# Antibody mutations against an IMP dehydrogenase related protein

A phenylalanine on a surface loop, surrounded by polar and charged residues, marks this site on inosine-5'-monophosphate dehydrogenase related protein V from Thermoprotei. The binder is an antibody Fv. All structures and effects described here come from computation, and none was measured in an experiment.

Target sequence: MDIKRKEYSVKDLMSFNVVTVDPNTSLDEAVRIMLENNIGSVVVVNEKGVLIGILTEKDLITKVIKGKLDLKDLKVKDIMSAPVVYVEPDTPLYEAVALMQSKKIGHLPVVKNGRVVGIIATGDIISIAPEYLELLRIKKKR

Starting antibody: VH: QVQLVQSGAEVKKPGSSVKVSCKASGGTFDSDTVHWVRQAPGQGLEWIGRIVSDSGFTNYNQKFKGRATITADKSTSTAYMELSSLRSEDTAVYYCARLDYNYGLAIIYWGQGTLVTVSS VL: QIQLTQSPSSLSASVGDRVTITCSASSSNNNFYWYQQKPGKAPKAWIYYTSRLVSGVPSRFSGSGSGTDYTLTISSLQPEDFATYYCQQLYGRSVTFGGGTKVEIK

Backbone model:
């Protein structure tokens, strides 16, 4: 076992399992992708793979319900959230964990040169580098 | 003119080990992850594993767990893949490979390949 | 562990033909890539993120797909396109290649 100490960065632990859509994807198709992958969000990228937004279950509820809109008439770009909170491959793992806690999010897109290259999740961090939780000891908001 | 240059061809006996080297030269890569991929004669591509050269963090294809060891020496810009307990079906061309994040996770830079022949 | 079923394993076509190669994944993930390989050479990245052409790839190539089903299409086959094509999916922290499709002269 060759566990490298507390100096991990995002690129060490990030997952290649990035689920993306383009902004002109129909909302129906994006919802289908989310259901098939059992995920609450998809990353929105342009033709060059540049991160431009994120579509979440909350976007669907708050924007579609409030607007009383028909899903078949909408594209992802019409309801997606932007700008997106993200990290880079070289971001220290400590900083990524702090960002996840402060924003109350469990997943962060990993971006280099505007392009999505991975995703990092709290579950991955806990399973691979549990010493980070002990050393950093993130306090809960009250 | 970024290049990946691998060590030369090897002939090995069953049960022995081989260690293939991969040196990066001619510039810098924006990703320091090195992948290893092999291709047996007349067969398809098979991923062995990867290393993040900075930290030494590795992931392996389960098929090679226990037999493959991937290492890196950042000071010489060289990655290594060692395969132990060699069998005749390990005869293949072994490639090292690296990403260019401008193309997402596509493997853009490939070494020239190292033929490893395992014969009794 | 994910599997990629690439079909056909080989095909024969004439210059000018439209060629379609398919790849089906056992796990849904649109982080999908295609490679071209000629005999004795390392593979070359060809299509990234399902549909985007790597710089220098001719516009007669296109990629499409979502979920588990992906295609590479050559609209009008040229002599330099005779090669083996591989699909690739990245999932979790693993990389998987399809079995390859050899495109041969009819």

Numbering runs sequentially along each chain, without an antibody scheme, and the phenylalanine is target F16. Antibody residues are marked heavy-chain or light-chain. Each design is made from and compared with the reference, the best design so far, which at first is the starting antibody.

## Heavy-chain G56L and G104K, light-chain R52Q

Q: What happens with heavy-chain G56L and G104K plus light-chain R52Q?

A: Together they are predicted to impair binding. In the reference, light-chain R52 in CDR-L2 hydrogen-bonds to the backbone of target N46 and E47 and rests against K48, while the glycines make little or no contact. The variant cannot be placed reliably, so lost arginine bonds and crowding at the glycines are only possible causes.

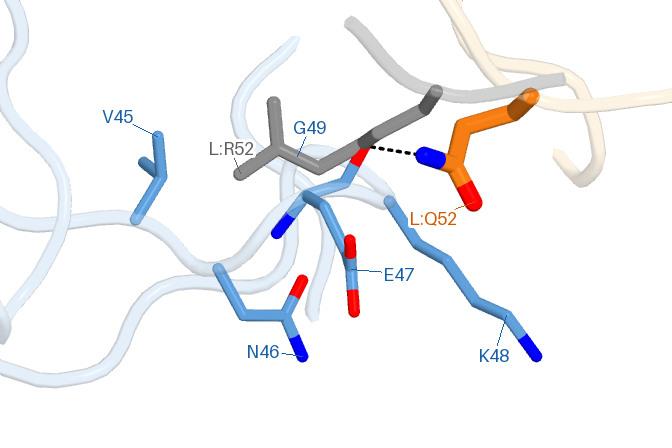
Light-chain R52Q near target N46, E47 and K48, with the old side chain gray, the new one orange and target residues blue. Throughout, dashed lines are the polar contacts of just the one model drawn; some don't hold up in repeat predictions, and the text doesn't count them.

## Light-chain Y49S, L90F and R93S

Q: How does a design with light-chain Y49S, L90F and R93S fare?

A: Predicted binding is impaired. Beforehand, light-chain Y49 bonds to the backbone of target V116, and light-chain L90 in CDR-L3 lies against target F16. Light-chain R93 forms a salt bridge with target D124 and bonds to the L13 backbone. Serine is probably too short for either polar role, but no dependable structure shows which change matters.

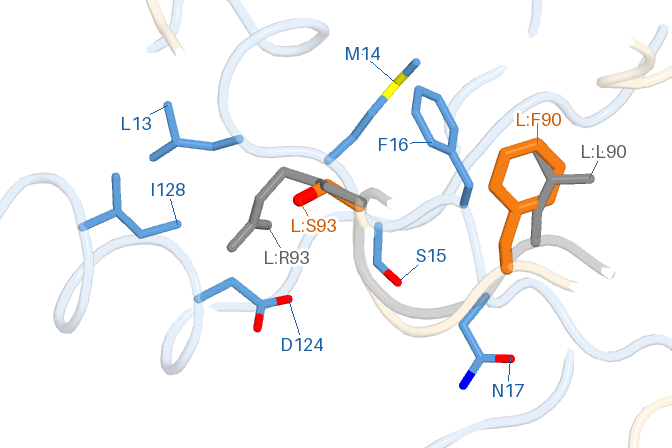
Light-chain R93S and L90F with target L13, F16 and D124.

## Heavy-chain F57L and L105G, light-chain L90G

Q: What about heavy-chain F57L and L105G with light-chain L90G?

A: This set is predicted to impair binding severely. Heavy-chain F57 in CDR-H2 normally covers target Y8, D12 and I128. Both original leucines meet target F16, and the heavy-chain one also reaches V117. The new arrangement is uncertain, but glycine would remove that nonpolar surface and could loosen the loops.

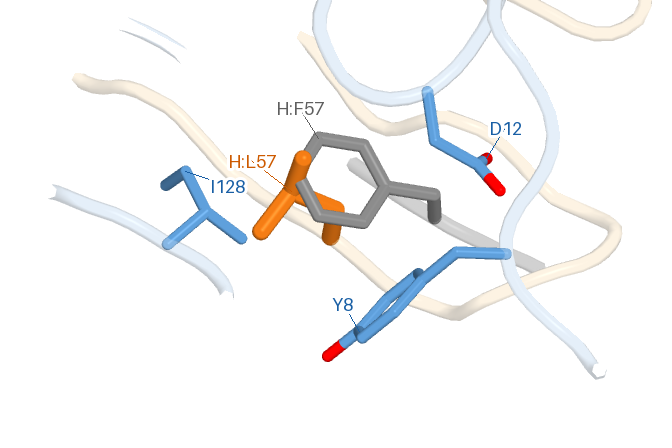
Heavy-chain F57L beside target Y8, D12 and I128.

## Heavy-chain R50Y and Y103A, light-chain Y48H

Q: What follows from heavy-chain R50Y and Y103A plus light-chain Y48H?

A: The combination is expected to impair binding. Heavy-chain R50 donates a hydrogen bond to the target D12 backbone in the reference. Heavy-chain Y103 has no consistent contact, and light-chain Y48 in the framework only grazes target R115. The tyrosines might support the antibody's own loops, but without a reliable model the cause stays open.

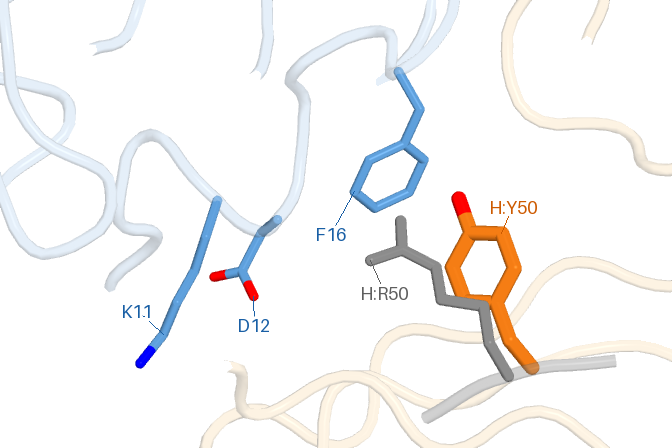
Heavy-chain R50Y near target K11, D12 and F16.

## Light-chain N31D, L90G and R93L

Q: How do light-chain N31D, L90G and R93L act together?

A: They are predicted to impair binding greatly. The original residues supply, respectively, a bond to the target F16 backbone, contact with F16, and the salt bridge to target D124. No trustworthy complex emerges, but the chemistry suggests trouble at each: aspartate lacks the amide donor, glycine the bulk and leucine the charge.

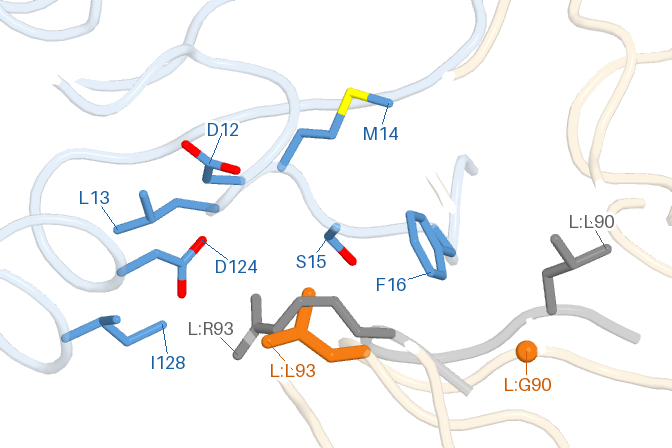
Light-chain R93L and L90G with target L13, F16 and D124.

## Light-chain G92Q

Q: What does light-chain G92Q do?

A: Predicted binding is essentially unchanged, and the reference stays. Glycine and glutamine both hydrogen-bond to target S15 and F16 through their own backbone, which probably explains why this CDR-L3 position accepts the added side chain.

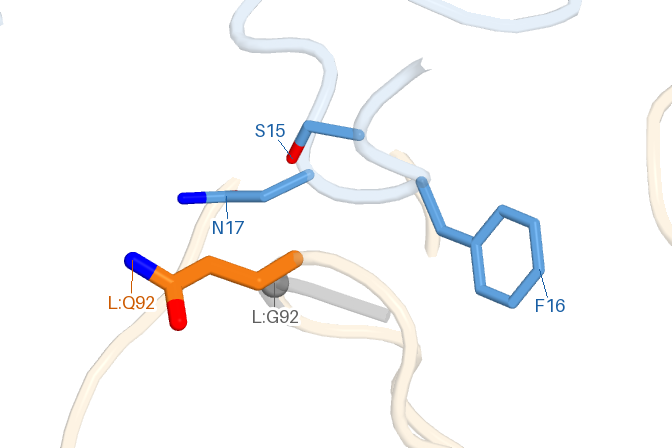
Light-chain G92Q alongside target S15, F16 and N17.

## Light-chain N31W

Q: What is the effect of light-chain N31W?

A: The mutation is predicted to impair binding. The small CDR-L1 asparagine bonds to the backbone of target F16. A bulky indole may not fit so near the target's main chain, though its placement cannot be modelled with confidence.

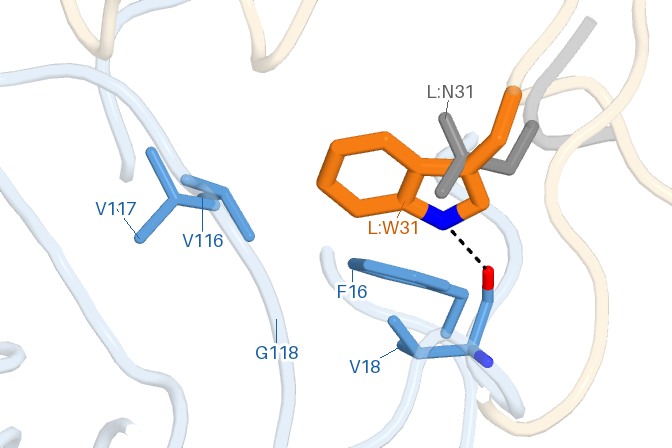
Light-chain N31W near target F16, V18 and V117.

## Heavy-chain F57V

Q: How does heavy-chain F57V compare with the reference?

A: It is predicted to improve binding and becomes the reference. Valine still sits against target Y8 and D12 but no longer reaches I128. Light-chain R93 gains contact with target S15, while hydrogen bonds from heavy-chain R50 to target D12 and from light-chain G92 to target S15 disappear. These contacts do not readily explain the gain.

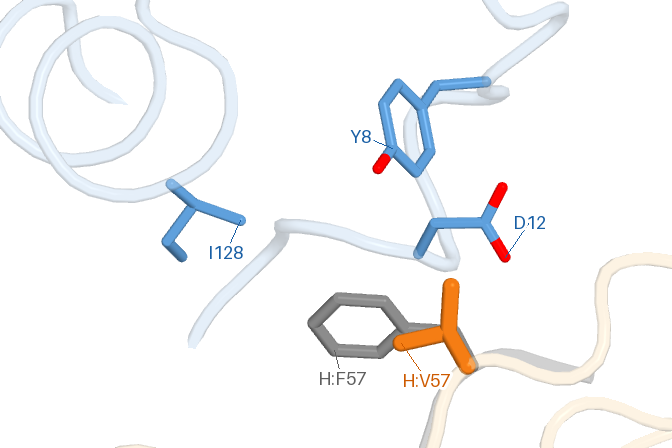
Heavy-chain F57V with target Y8, D12 and I128.

## Heavy-chain V52N

Q: What happens when heavy-chain V52N is added?

A: Predicted binding improves, and this design is the new reference. In CDR-H2, valine only leans on target K11, whereas asparagine also contacts D12 and hydrogen-bonds to it. An amide plausibly suits this charged patch better.

Elsewhere, heavy-chain R50 meets target F16, and light-chain N30 pairs backbone to backbone with target V18. The gain comes even though heavy-chain D54 loses its salt bridge to target K11 and heavy-chain D32 approaches the like-charged target D90.

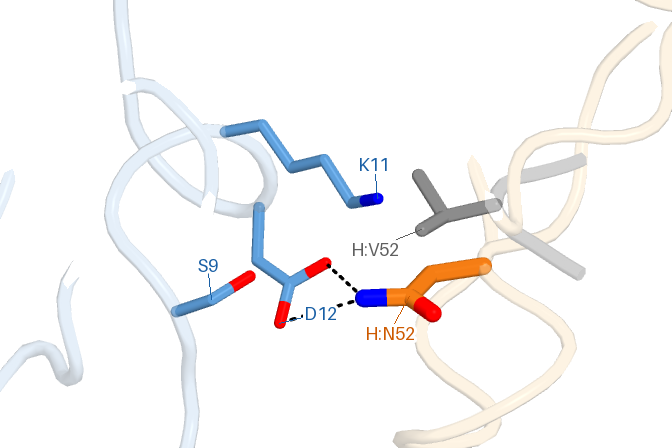
Heavy-chain V52N beside target S9, K11 and D12.

## Heavy-chain D30S and V57F, light-chain Y49N

Q: What comes of heavy-chain D30S and V57F with light-chain Y49N?

A: The trio is predicted to improve binding, and all three pass into the reference. The restored heavy-chain F57 spans target Y8, D12, L13 and I128. Heavy-chain D30S removes a negative charge near target D90, perhaps easing repulsion. Light-chain Y49N gives up target V116 and merely brushes R115, while light-chain N29 gains a bond to the target V18 backbone. No single mutation can be credited.

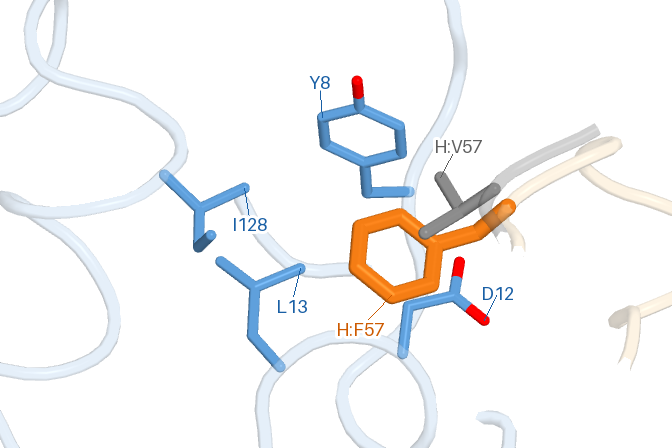
Heavy-chain V57F among target Y8, D12, L13 and I128.

## Light-chain N30Y

Q: How does light-chain N30Y turn out?

A: It is predicted to impair binding sharply. Tyrosine lies against target V19, but the backbone pairing with V18 is gone. Light-chain N29 and N31 also lose bonds to the backbone of target V18 and F16, respectively. The ring seems to pull CDR-L1 out of alignment.

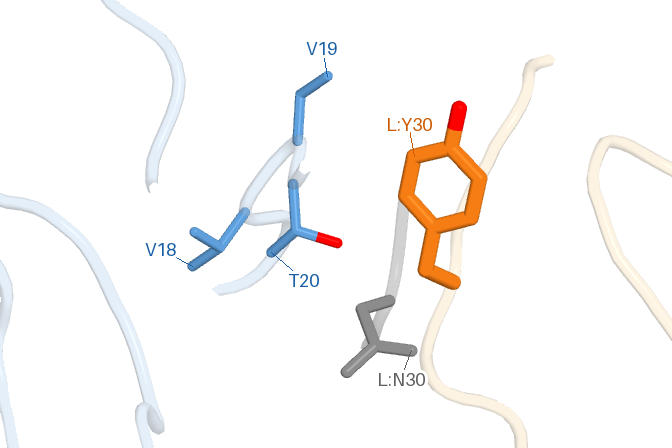
Light-chain N30Y next to target V18, V19 and T20.

## Heavy-chain S55M, Y101A and L105P

Q: What do heavy-chain S55M, Y101A and L105P do together?

A: A large impairment of binding is predicted. In the reference, heavy-chain S55 hydrogen-bonds to target D12. In CDR-H3, heavy-chain Y101 covers target P89 and K112, and heavy-chain L105 meets target F16 and V117. The variant finds no convincing fit, and the missing hydroxyl, the missing ring and proline's backbone constraint could each contribute.

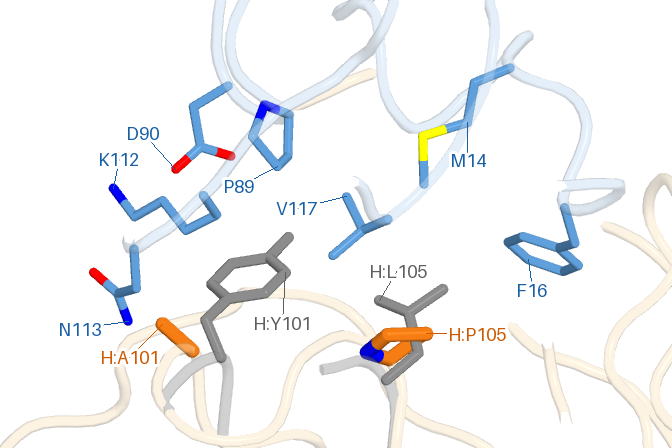
Heavy-chain Y101A and L105P, overlaid on the reference pose, with target F16, P89, K112 and V117.

## Heavy-chain F57I

Q: Where does heavy-chain F57I stand?

A: This mutation is expected to impair binding. Isoleucine keeps target Y8 and D12 and adds K6, but gives up L13 and I128. Light-chain N29 also loses its bonds to the target backbone. Because valine outranks phenylalanine in the starting antibody, the ring's value probably depends on the surrounding sequence.

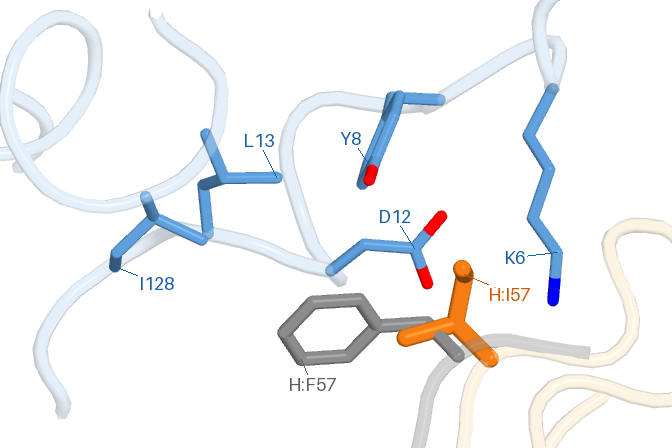
Heavy-chain F57I with target K6, Y8, D12, L13 and I128.

## Light-chain L90F

Q: What does light-chain L90F do on its own?

A: Alone, it is predicted to impair binding severely. Either side chain contacts target F16, but with phenylalanine, light-chain N29 loses its bonds to the backbone of target F16 and V18, and heavy-chain N52 loses one to target S9. The larger ring may wedge the surfaces apart.

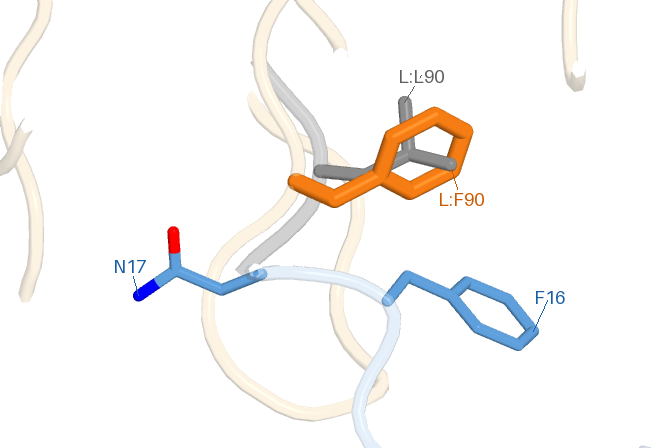
Light-chain L90F beside target F16 and N17.

## Light-chain S28G, L90Y and Y91F

Q: And light-chain S28G, L90Y and Y91F?

A: These are predicted to impair binding. Light-chain S28G loses a backbone bond to target N37, and light-chain Y91F leaves only a glancing contact with target N17. Light-chain Y90 still meets target F16, yet the same hydrogen bonds vanish as with phenylalanine there. That fits crowding by a ring, although the effects cannot be separated.

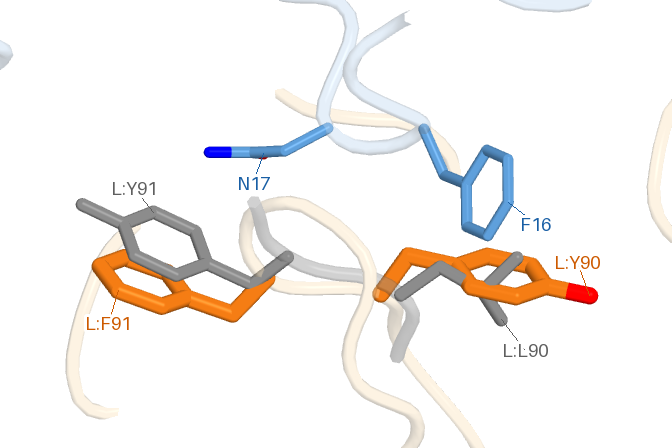
Light-chain L90Y and Y91F with target F16 and N17.

## Heavy-chain D32P

Q: What results from heavy-chain D32P?

A: Predicted binding is greatly impaired. This CDR-H1 aspartate sits near target D90, so removing its charge might seem helpful, and the contacts do not account for the result. Proline may distort the loop, but there is no reliable structure to confirm it.

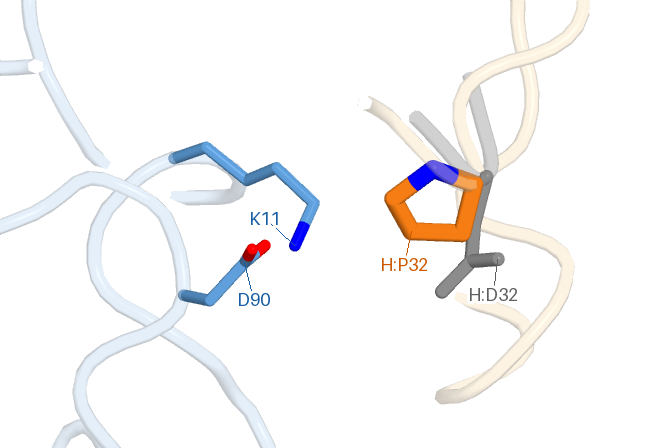
Heavy-chain D32P near target K11 and D90.

## Light-chain N31T

Q: How does light-chain N31T fare?

A: It is predicted to impair binding. Asparagine bonds to the backbone of target F16 and V117, whereas threonine holds no lasting contact. Light-chain N29 and N30 lose their bonds to the target backbone too. Taken with the tryptophan result, this suggests that the position needs the amide's particular reach and shape.

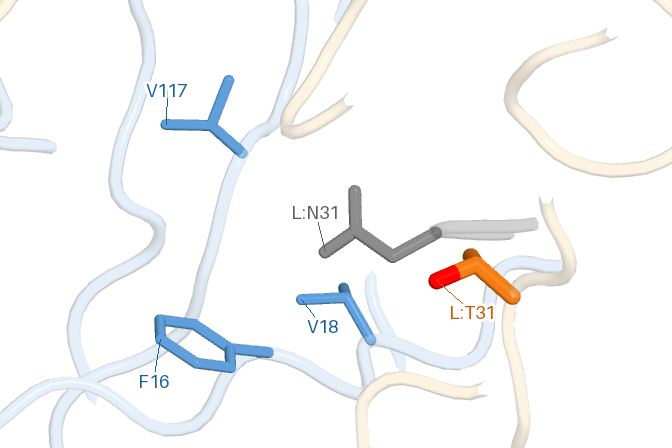
Light-chain N31T with target F16, V18 and V117.

## The final design

The best design is the reference formed by heavy-chain D30S and V57F with light-chain Y49N. It differs from the start by heavy-chain D30S and V52N and light-chain Y49N, since heavy-chain position 57 returns to phenylalanine. Its predicted binding is greatly improved over the start, and its interface is modelled with moderate confidence.

Final sequence: VH: QVQLVQSGAEVKKPGSSVKVSCKASGGTFSSDTVHWVRQAPGQGLEWIGRINSDSGFTNYNQKFKGRATITADKSTSTAYMELSSLRSEDTAVYYCARLDYNYGLAIIYWGQGTLVTVSS VL: QIQLTQSPSSLSASVGDRVTITCSASSSNNNFYWYQQKPGKAPKAWIYNTSRLVSGVPSRFSGSGSGTDYTLTISSLQPEDFATYYCQQLYGRSVTFGGGTKVEIK

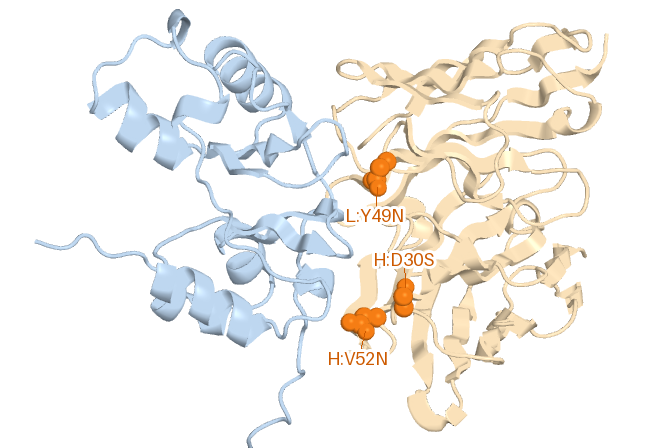
The whole final complex, with the target pale blue, the antibody pale orange and side chains that differ from the start as orange spheres.

## What this target wants from a binder

Around target F16, the predictions favor medium-sized nonpolar side chains: leucine at light-chain 90 and, on the evidence of combined mutations only, at heavy-chain 105. Along the backbone of target F16 to V18, they favor the hydrogen-bonding run of light-chain N29, N30 and N31. Light-chain 92 works through its backbone and takes glycine or glutamine.

Near target D12, asparagine is preferred to valine at heavy-chain 52. Heavy-chain 57 offers a hydrophobic side chain to target Y8, with the best size apparently depending on context. The hydroxyl of heavy-chain S55, the ring of heavy-chain Y101 and the positive charge of light-chain R93 opposite target D124 look worth keeping, though none is tested alone.

The predictions argue against aromatic rings at light-chain 30, 31 and 90, threonine at light-chain 31, proline at heavy-chain 32, and stripping away the leucines beside target F16. They favor side chains that make their own contact while leaving the CDR-L1 hydrogen bonds in place.